Interviewer: The target is large ribosomal subunit protein bL25 from Geotalea daltonii, or possibly one domain of it: MDQRILNVELRSKTGKGISRQLRRSESIPGVVYGKGIESVSVSLKTKELSNAIAGEGGRNHILTLKGGGSLDGQMVIVADLLQDSLKGLPLHVDLHKINLADKIKVKVKVNLVGTAAGVKEGGLLDFAMHEIEIECLPSHIPEHLDVDVTSLTLGHSIHIGDLKELPGIKVLGDPKASIISVLGRAKEEAAPVAEA

The starting minibinder is: GLSLEEKKKKYKEAYKEMMNFAYGLAKKGMSAKEIIENLSQFAKQKFGNYDIANTLESYKPQVSTPEQVIRILERYLKRQEKKYFKKLRKLQ

Backbone model:
């Protein structure tokens, strides 16, 4: 398990414009929360956060906090990251306290395996969910979830409930929700763009 | 910072840039896979957005025609728009 250091500073709860001011100084606001503590407001450098979550595993790296007083040595994971949608610039980060003995909920990327049979037949792949939420111990967080689409034919879908069980990992979400579908031409033209 | 409406406007402008870039590549006669590769690089270089780039690369095995790439890009960007605008409302 790869651990990375994230420097943080405790910040006051006062001042409505503090978040805007921090972003101008290349820092962003964040909160640290979790079992057994009240949320703590922090600030951190945008570049340090980007570096800490870069590479394989992405946001799911375990981070060790430094510079936050009583937060020093606290292990956390990025629970939520608000980014400028197209530029990818972090605007706000939620850091969830972790204990290696306790299960946590994280979002993990879906990786498609194979080429959908329905696409070979001229269908359009509709990849509605690029991430799926799971619950597991921090040591069991996978880099991605593989979904084999090879047998996915025209007009059919793979749903959350269709995913193969993995040891120590509980897949969350509506079991009837569609992850990947192959649309036919008529259905493709009529299908609305769904919010995932 | 920017207002809610200004952020929405910037997203829609970037949406048009991505779509126009893809249409231009299709007119040049590029294959579906070549269009995705160029879109991926465009997202990285123009927007610094590696999430979009990686997502586009994941579609390569699933496309045969430039039309399919255009339709997939449109659906993807519309879904991202809804997610982004939903998050923006929550910050208000």
């Amino acid at each position: 398990m790869d651990q990375r250091i994230l420097n943080v500073e405790l910040r006051s709860k006062t001042g409505k414009g503090i978040s805007r001011q921090l972003r101008r100084s290349e820092s962003i606001p964040g909160v640290v929360y979790g079992k057994g503590i009240e949320s703590v407001s922090v600030s951190l450098k945008t570049k340090e956060l980007s570096n800490a979550i870069a590479g394989e595993g992405g946001r799911n790296h375990i981070l060790t906090l430094k510079g936050g007083g009583s937060l020093d040595g606290q292990m956390v994971i990025v629970a939520d990251l608000l980014q400028d949608s197209l530029k990818g610039l972090p605007l706000h980060v939620d850091l969830h306290k972790i204990n290696l003995a306790d299960k946590i909920k994280v979002k993990v990327k879906v990786n498609l395996v194979g080429t959908a049979a329905g696409v070979k037949e001229g269908g359009l792949l509709d990849f509605a969910m690029h991430e799926i939420e799971i619950e597991c111990l921090p040591s069991h967080i996978p880099e991605h979830l593989d979904v084999d689409v090879t047998s996915l034919t025209l007009g059919h879908s793979i749903h959350i409930g269709d995913l193969k069980e993995l040891p120590g990992i509980k897949v969350l979400g509506d079991p009837k929700a569609s992850i990947i579908s192959v649309l036919g031409r008529a259905k493709e033209e009529a299908a609305p763009v769904a919010e995932a | 910072g920017l207002s809610l409406e200004e952020k929405k406007k910037k997203y829609k402008e970037a949406y048009k840039e991505m779509m126009n870039f893809a249409y231009g590549l299709a007119k040049k006669g590029m294959s579906a896979k070549e269009i995705i590769e160029n879109l991926s690089q465009f997202a990285k270089q123009k927007f610094g957005n590696y999430d979009i780039a990686n997502t586009l690369e994941s579609y390569k095995p699933q496309v045969s025609t430039p039309e399919q790439v255009i339709r997939i890009l449109e659906r993807y960007l519309k879904r991202q728009e809804k997610k982004y605008f939903k998050k923006l409302r929550k910050l208000q």

Designer: Every structure and binding effect discussed here is computed, and none is measured.

Interviewer: The first round is F47→L/Y76→E. Binder F47, in helix 2, grazes target L86 and K87, while Y76, in helix 4, rests against target H130. What happens?

Designer: The modelled interaction gets stronger, so both substitutions enter the running best. L47 forms a backbone hydrogen bond with target K87, and binder S58, Y59 and R75 gain contacts with target L125 or F127. The smaller leucine may let the two backbones approach. E76 sits near the like charge of target D126, hardly an obvious benefit, but the two effects cannot be separated.

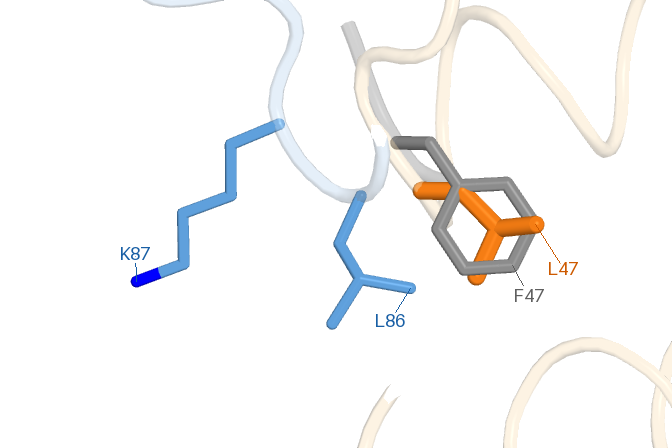
F47→L beside target L86 and K87, with the old side chain gray, the new one orange and target residues blue. Only one of the repeated predictions is pictured each time, with dashes for its possible hydrogen bonds; a bond that most other predictions lack is treated as absent in the text.

Interviewer: Next is R75→H/R79→L, in helix 4. Both arginines form salt bridges with target D126. R75 also hydrogen-bonds to the target's L125 backbone, and R79 touches its A128.

Designer: Predicted binding is far weaker, and the running best stays. The variant has no reliable docked position, so I cannot describe new contacts. Histidine is shorter and mostly neutral, and leucine is nonpolar, so the likely cost is leaving D126 without its positive partners.

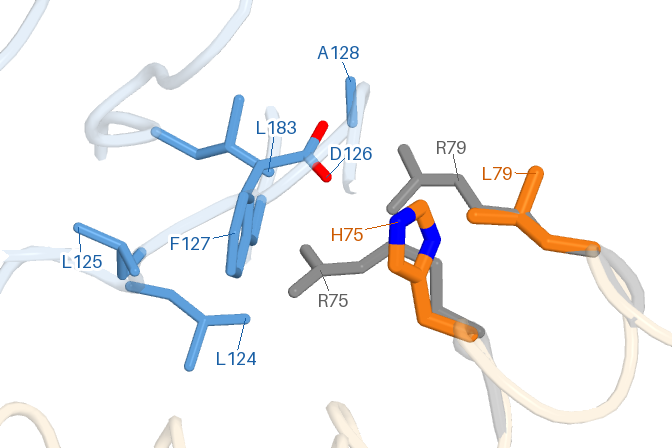
R75→H/R79→L laid onto the earlier design's pose, near target L125, D126 and A128.

Interviewer: What about K10→R/R71→W? Binder K10, in helix 1, just brushes target L86, and R71, in helix 4, lies against target L124.

Designer: The pair is predicted to be harmful and is dropped. R10 packs against L86 and W71 against target L124 and L183, but binder S58, I72 and R75 each lose a contact. The bulky ring may displace its neighbours, though R10 could share the blame.

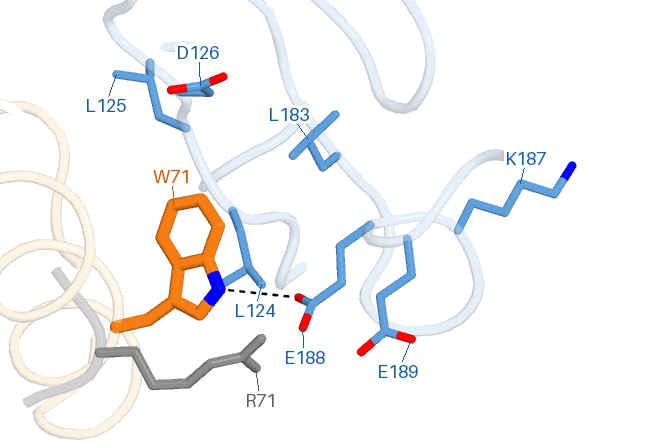
R71→W among target L124, L183 and E188.

Interviewer: Then comes K7→R/S58→Q. Binder K7, in helix 1, has no lasting contact, and S58, in helix 3, touches target F127.

Designer: This is expected to be a stronger binder, and it becomes the running best. R7 forms a salt bridge with target D84 and packs against target L91. Q58 hydrogen-bonds to the backbone of target V110 and L112 while lying against N111 and F127. Glutamine's longer arm and amide tip seem suited to reaching that strand, but either substitution could supply the gain.

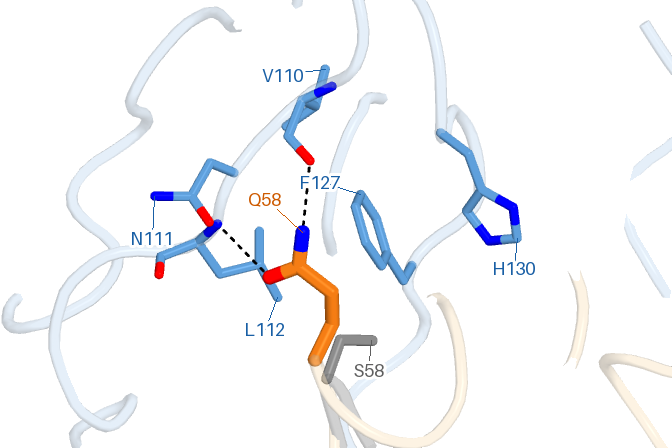
S58→Q beside target V110, N111, L112 and F127.

Interviewer: How does L47→T/R79→W fare? Binder L47 now packs against target L86, and R79 pairs with target D126 and touches V193.

Designer: The modelled interaction gets much weaker, so neither is kept. T47 only skims target L86 and K87, and W79 lies against target H130 with no bridge to D126. Losing both a hydrophobic contact and a charge pair probably outweighs a new salt bridge between binder K83 and target E131.

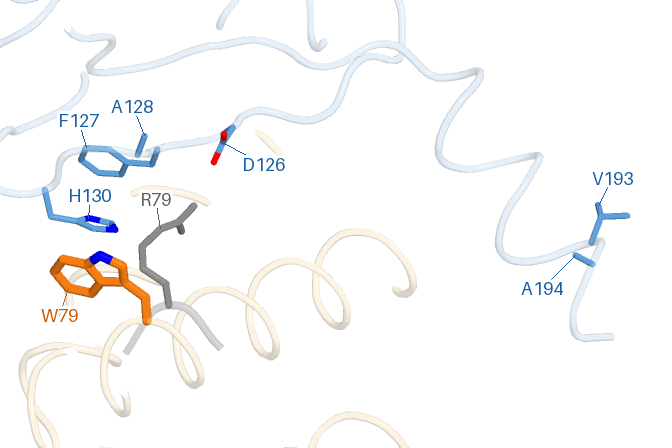
R79→W near target D126, H130 and V193.

Interviewer: Now Q58→D/L77→M. Binder Q58 holds the backbone of target V110 and L112, while L77, in helix 4, makes no steady contact.

Designer: Predicted binding is about the same, and the running best is unchanged. D58 gives up those hydrogen bonds but forms a salt bridge with target K109 and still touches F127. M77 finds no regular partner. It looks like one polar interaction traded for another.

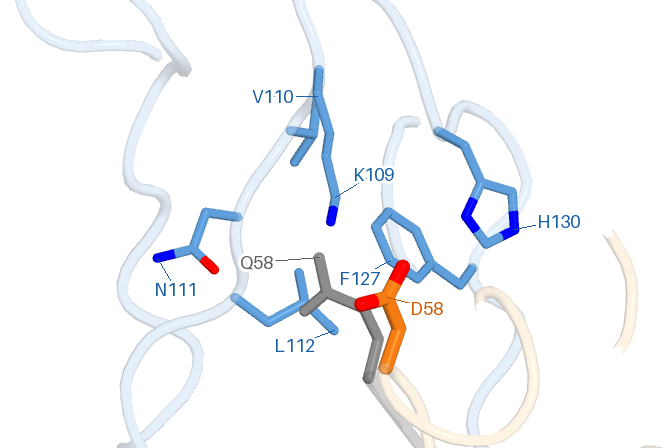
Q58→D near target K109, V110, L112 and F127.

Interviewer: And K46→R/L91→Q? Binder K46, in helix 2, has no consistent contact, and binder L91, in helix 4, sits against target L82 and H92.

Designer: These are predicted to be harmless, with no clear gain, and are not carried forward. R46 grazes target L86. Q91 keeps both packing contacts and adds a hydrogen bond to H92, which suggests that this position accepts a polar side chain of similar size.

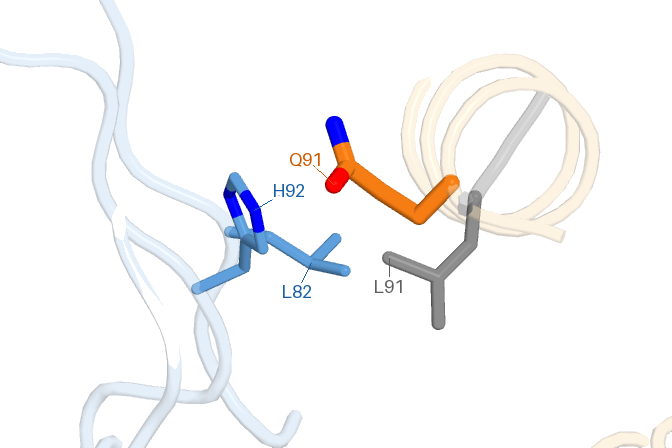
L91→Q beside target L82 and H92.

Interviewer: Take G48→V/Q58→Y. Binder G48, in the loop after helix 2, lightly touches target K87 and G88, and Q58 has its hydrogen bonds to the target's V110 and L112.

Designer: The variant is expected to be a far weaker binder and is set aside. It settles into no trustworthy pose, so contacts cannot explain the result. Valine may restrict a turn that needs glycine's flexibility, or tyrosine may be too large for glutamine's place.

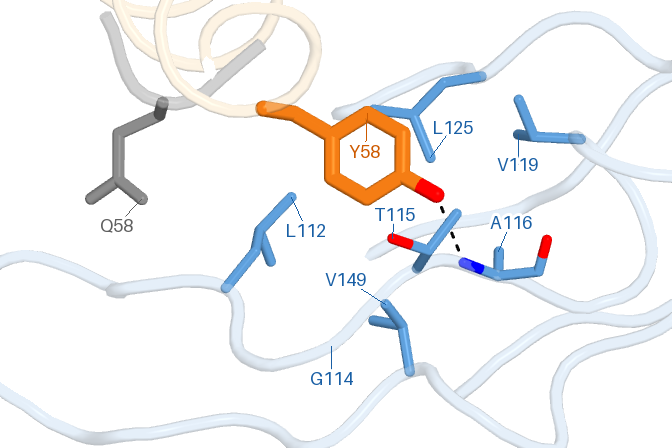
Q58→Y with target L112, V119, L125 and V149.

Interviewer: What does Q58→D/I72→F do? Binder Q58 again starts against the target strand around N111, and I72, in helix 4, packs against target L124.

Designer: Predicted binding is much weaker, and the running best stands. D58 pairs with target K109 again but no longer packs against F127, and F72 makes only glancing contact with target L124 and L125. Since D58 is tolerated alongside M77, suspicion falls on phenylalanine, whose ring may not fit where isoleucine does.

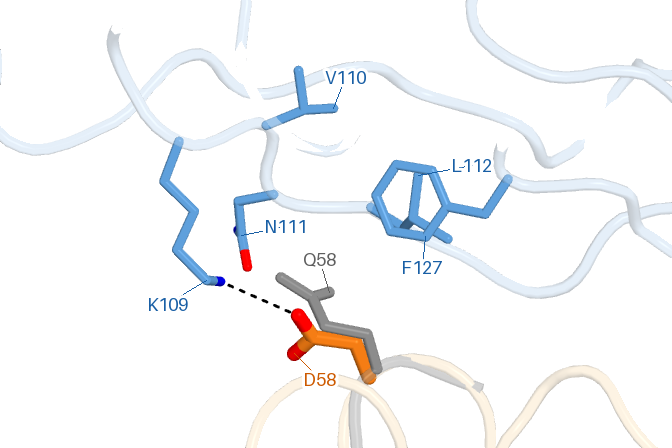
Q58→D near target K109, N111 and F127.

Interviewer: Suppose the only substitution is I72→V, at that same contact with target L124.

Designer: The modelled interaction is essentially unchanged, so I72 stays. V72 still packs against L124. Taken with the previous round, this suggests that a compact branched side chain is enough here and that trimming is better tolerated than enlarging.

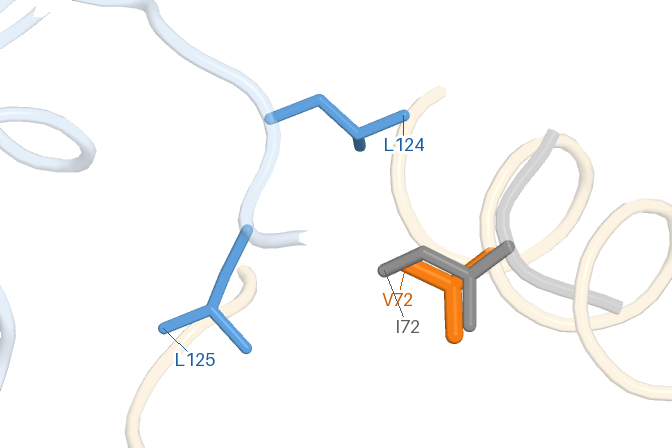
I72→V beside target L124 and L125.

Interviewer: Next is A14→D, in helix 1, where the binder's alanine makes faint contact with target L86.

Designer: It is predicted to be helpful and joins the running best. D14 hydrogen-bonds to target S85, packs against L86 and forms a salt bridge with target K87. Binder K10 also gains a bridge to target D84, although binder P61 loses a backbone hydrogen bond to target T115. This substitution comes alone, so the gain is its own, probably because a short carboxylate suits both the hydroxyl and the positive charge on this loop.

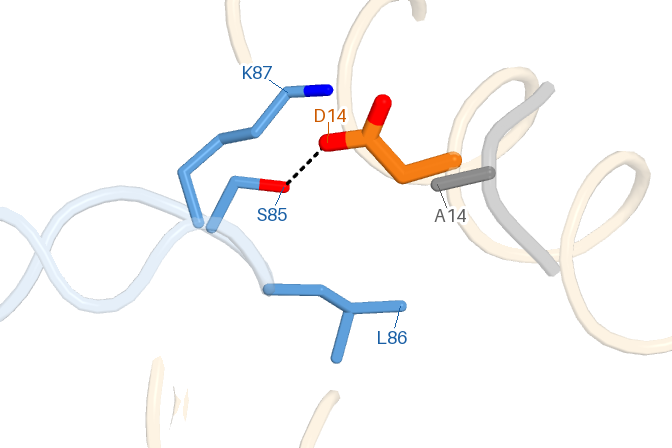
A14→D beside target S85, L86 and K87.

Interviewer: What about G48→W/N49→H, in the binder's loop? G48 brushes target K87 and G88, while N49 packs against target L86 and hydrogen-bonds to its backbone.

Designer: The modelled interaction gets weaker, and both are discarded. W48 finds no steady partner, and H49 touches target S85 without asparagine's hydrogen bond. Binder K10, Y11 and D14 each lose a contact too, so the larger residues may disturb how the whole target loop sits.

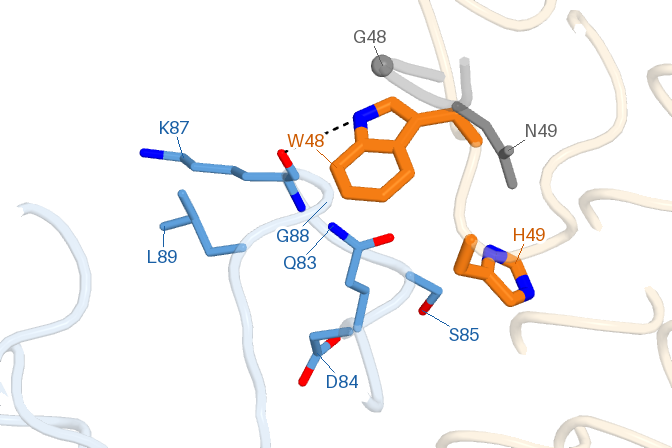
G48→W/N49→H near target S85, K87 and G88, with the old binder laid onto the new pose.

Interviewer: Consider N54→L/Y59→N, in helix 3. Binder N54 grazes target K109. Y59 packs against target L125 and F127 and hydrogen-bonds to the F127 backbone.

Designer: This is expected to be a much weaker binder, so it is not kept. L54 packs against K109, but N59 hardly reaches L125 and loses F127 altogether. The likelier cause is the missing tyrosine, which covers a hydrophobic patch and makes a hydrogen bond at once.

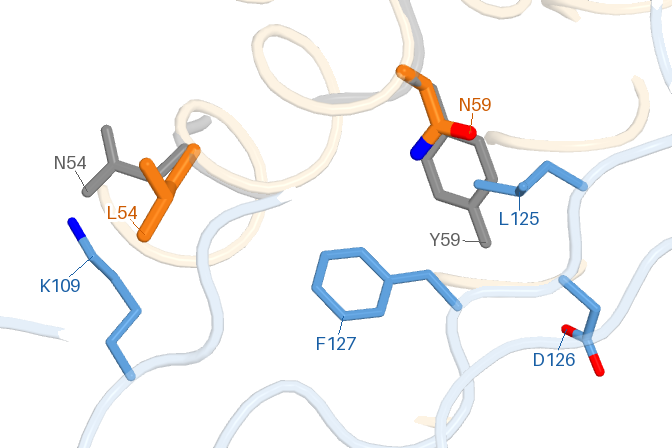
N54→L/Y59→N near target K109, L125 and F127.

Interviewer: And Y59→Q/R75→I? Binder Y59 has those same contacts, and R75 bridges to target D126 and bonds to the L125 backbone.

Designer: Predicted binding is weaker, leaving the running best in place. Q59 hydrogen-bonds to the target's L125 backbone but lacks the ring's packing, and I75 only skims target L124 and D126. Both losses plausibly matter, in line with the earlier rounds at these positions, though neither is tested alone.

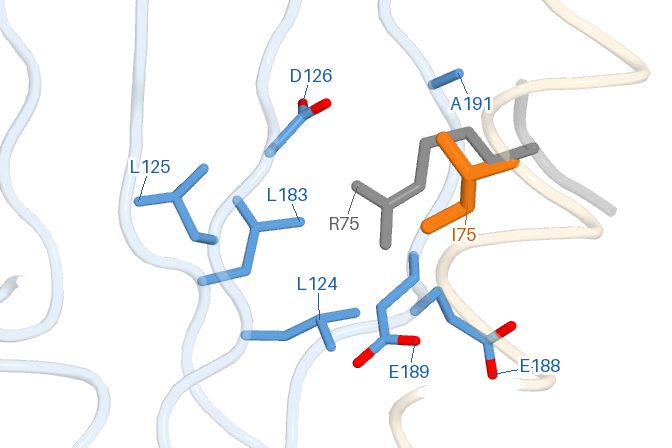
R75→I near target L124, L125 and D126.

Interviewer: Then Y15→M, in helix 1. The binder's tyrosine has only a marginal contact with target L86.

Designer: That is predicted to be harmful, and Y15 is retained. M15 has no steady contact, binder Y11 and D14 stop packing against L86, and the bridge from binder K10 to target D84 disappears. The tyrosine may help position its neighbours despite touching so little itself.

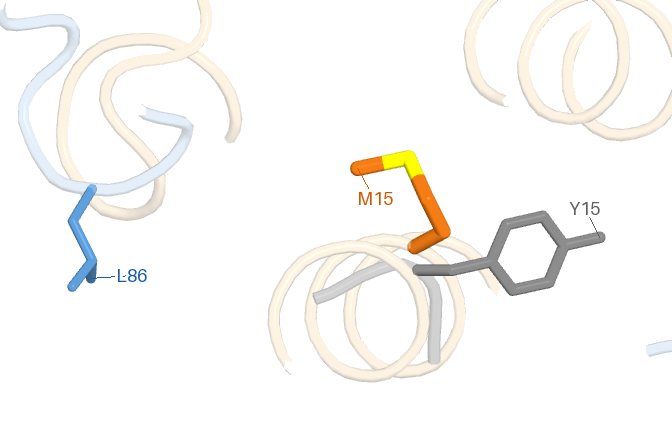
Y15→M near target L86.

Interviewer: Which design is best overall?

Designer: The one carrying K7→R/A14→D/F47→L/S58→Q/Y76→E. Its predicted binding is far stronger than the starting design's, and its interface is modelled with confidence.

Its sequence is: GLSLEERKKKYKEDYKEMMNFAYGLAKKGMSAKEIIENLSQFAKQKLGNYDIANTLEQYKPQVSTPEQVIRILERELKRQEKKYFKKLRKLQ

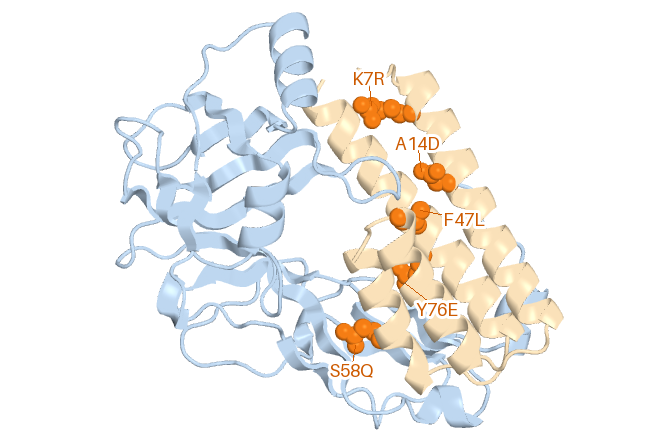
The final complex, with the target pale blue, the binder pale orange and side chains that differ from the start as orange spheres.

Interviewer: So what does this target want from a binder?

Designer: The predictions favor engaging two main regions. At the target's D84 to K87 loop, they favor matched charges around a hydrophobic centre. Binder R7 and K10 meet D84, D14 meets S85 and K87, and Y11, L47 and N49 surround L86, with Y15 apparently supporting them.

Along target L124 to F127, they favor tyrosine at binder position 59, a compact branched residue at 72, and arginines at 75 and 79 facing D126. Nearby, binder position 58 takes glutamine for the V110 and L112 backbone, or possibly aspartate for target K109, while binder E76 hydrogen-bonds to target H130.

They disfavor removing those arginines or the tyrosines at 15 and 59, replacing G48, or adding large rings at 58, 71 or 72. Most of those warnings come from paired substitutions, so the clearest single lessons are that aspartate at 14 and tyrosine at 15 are favored, and that valine is tolerated at 72.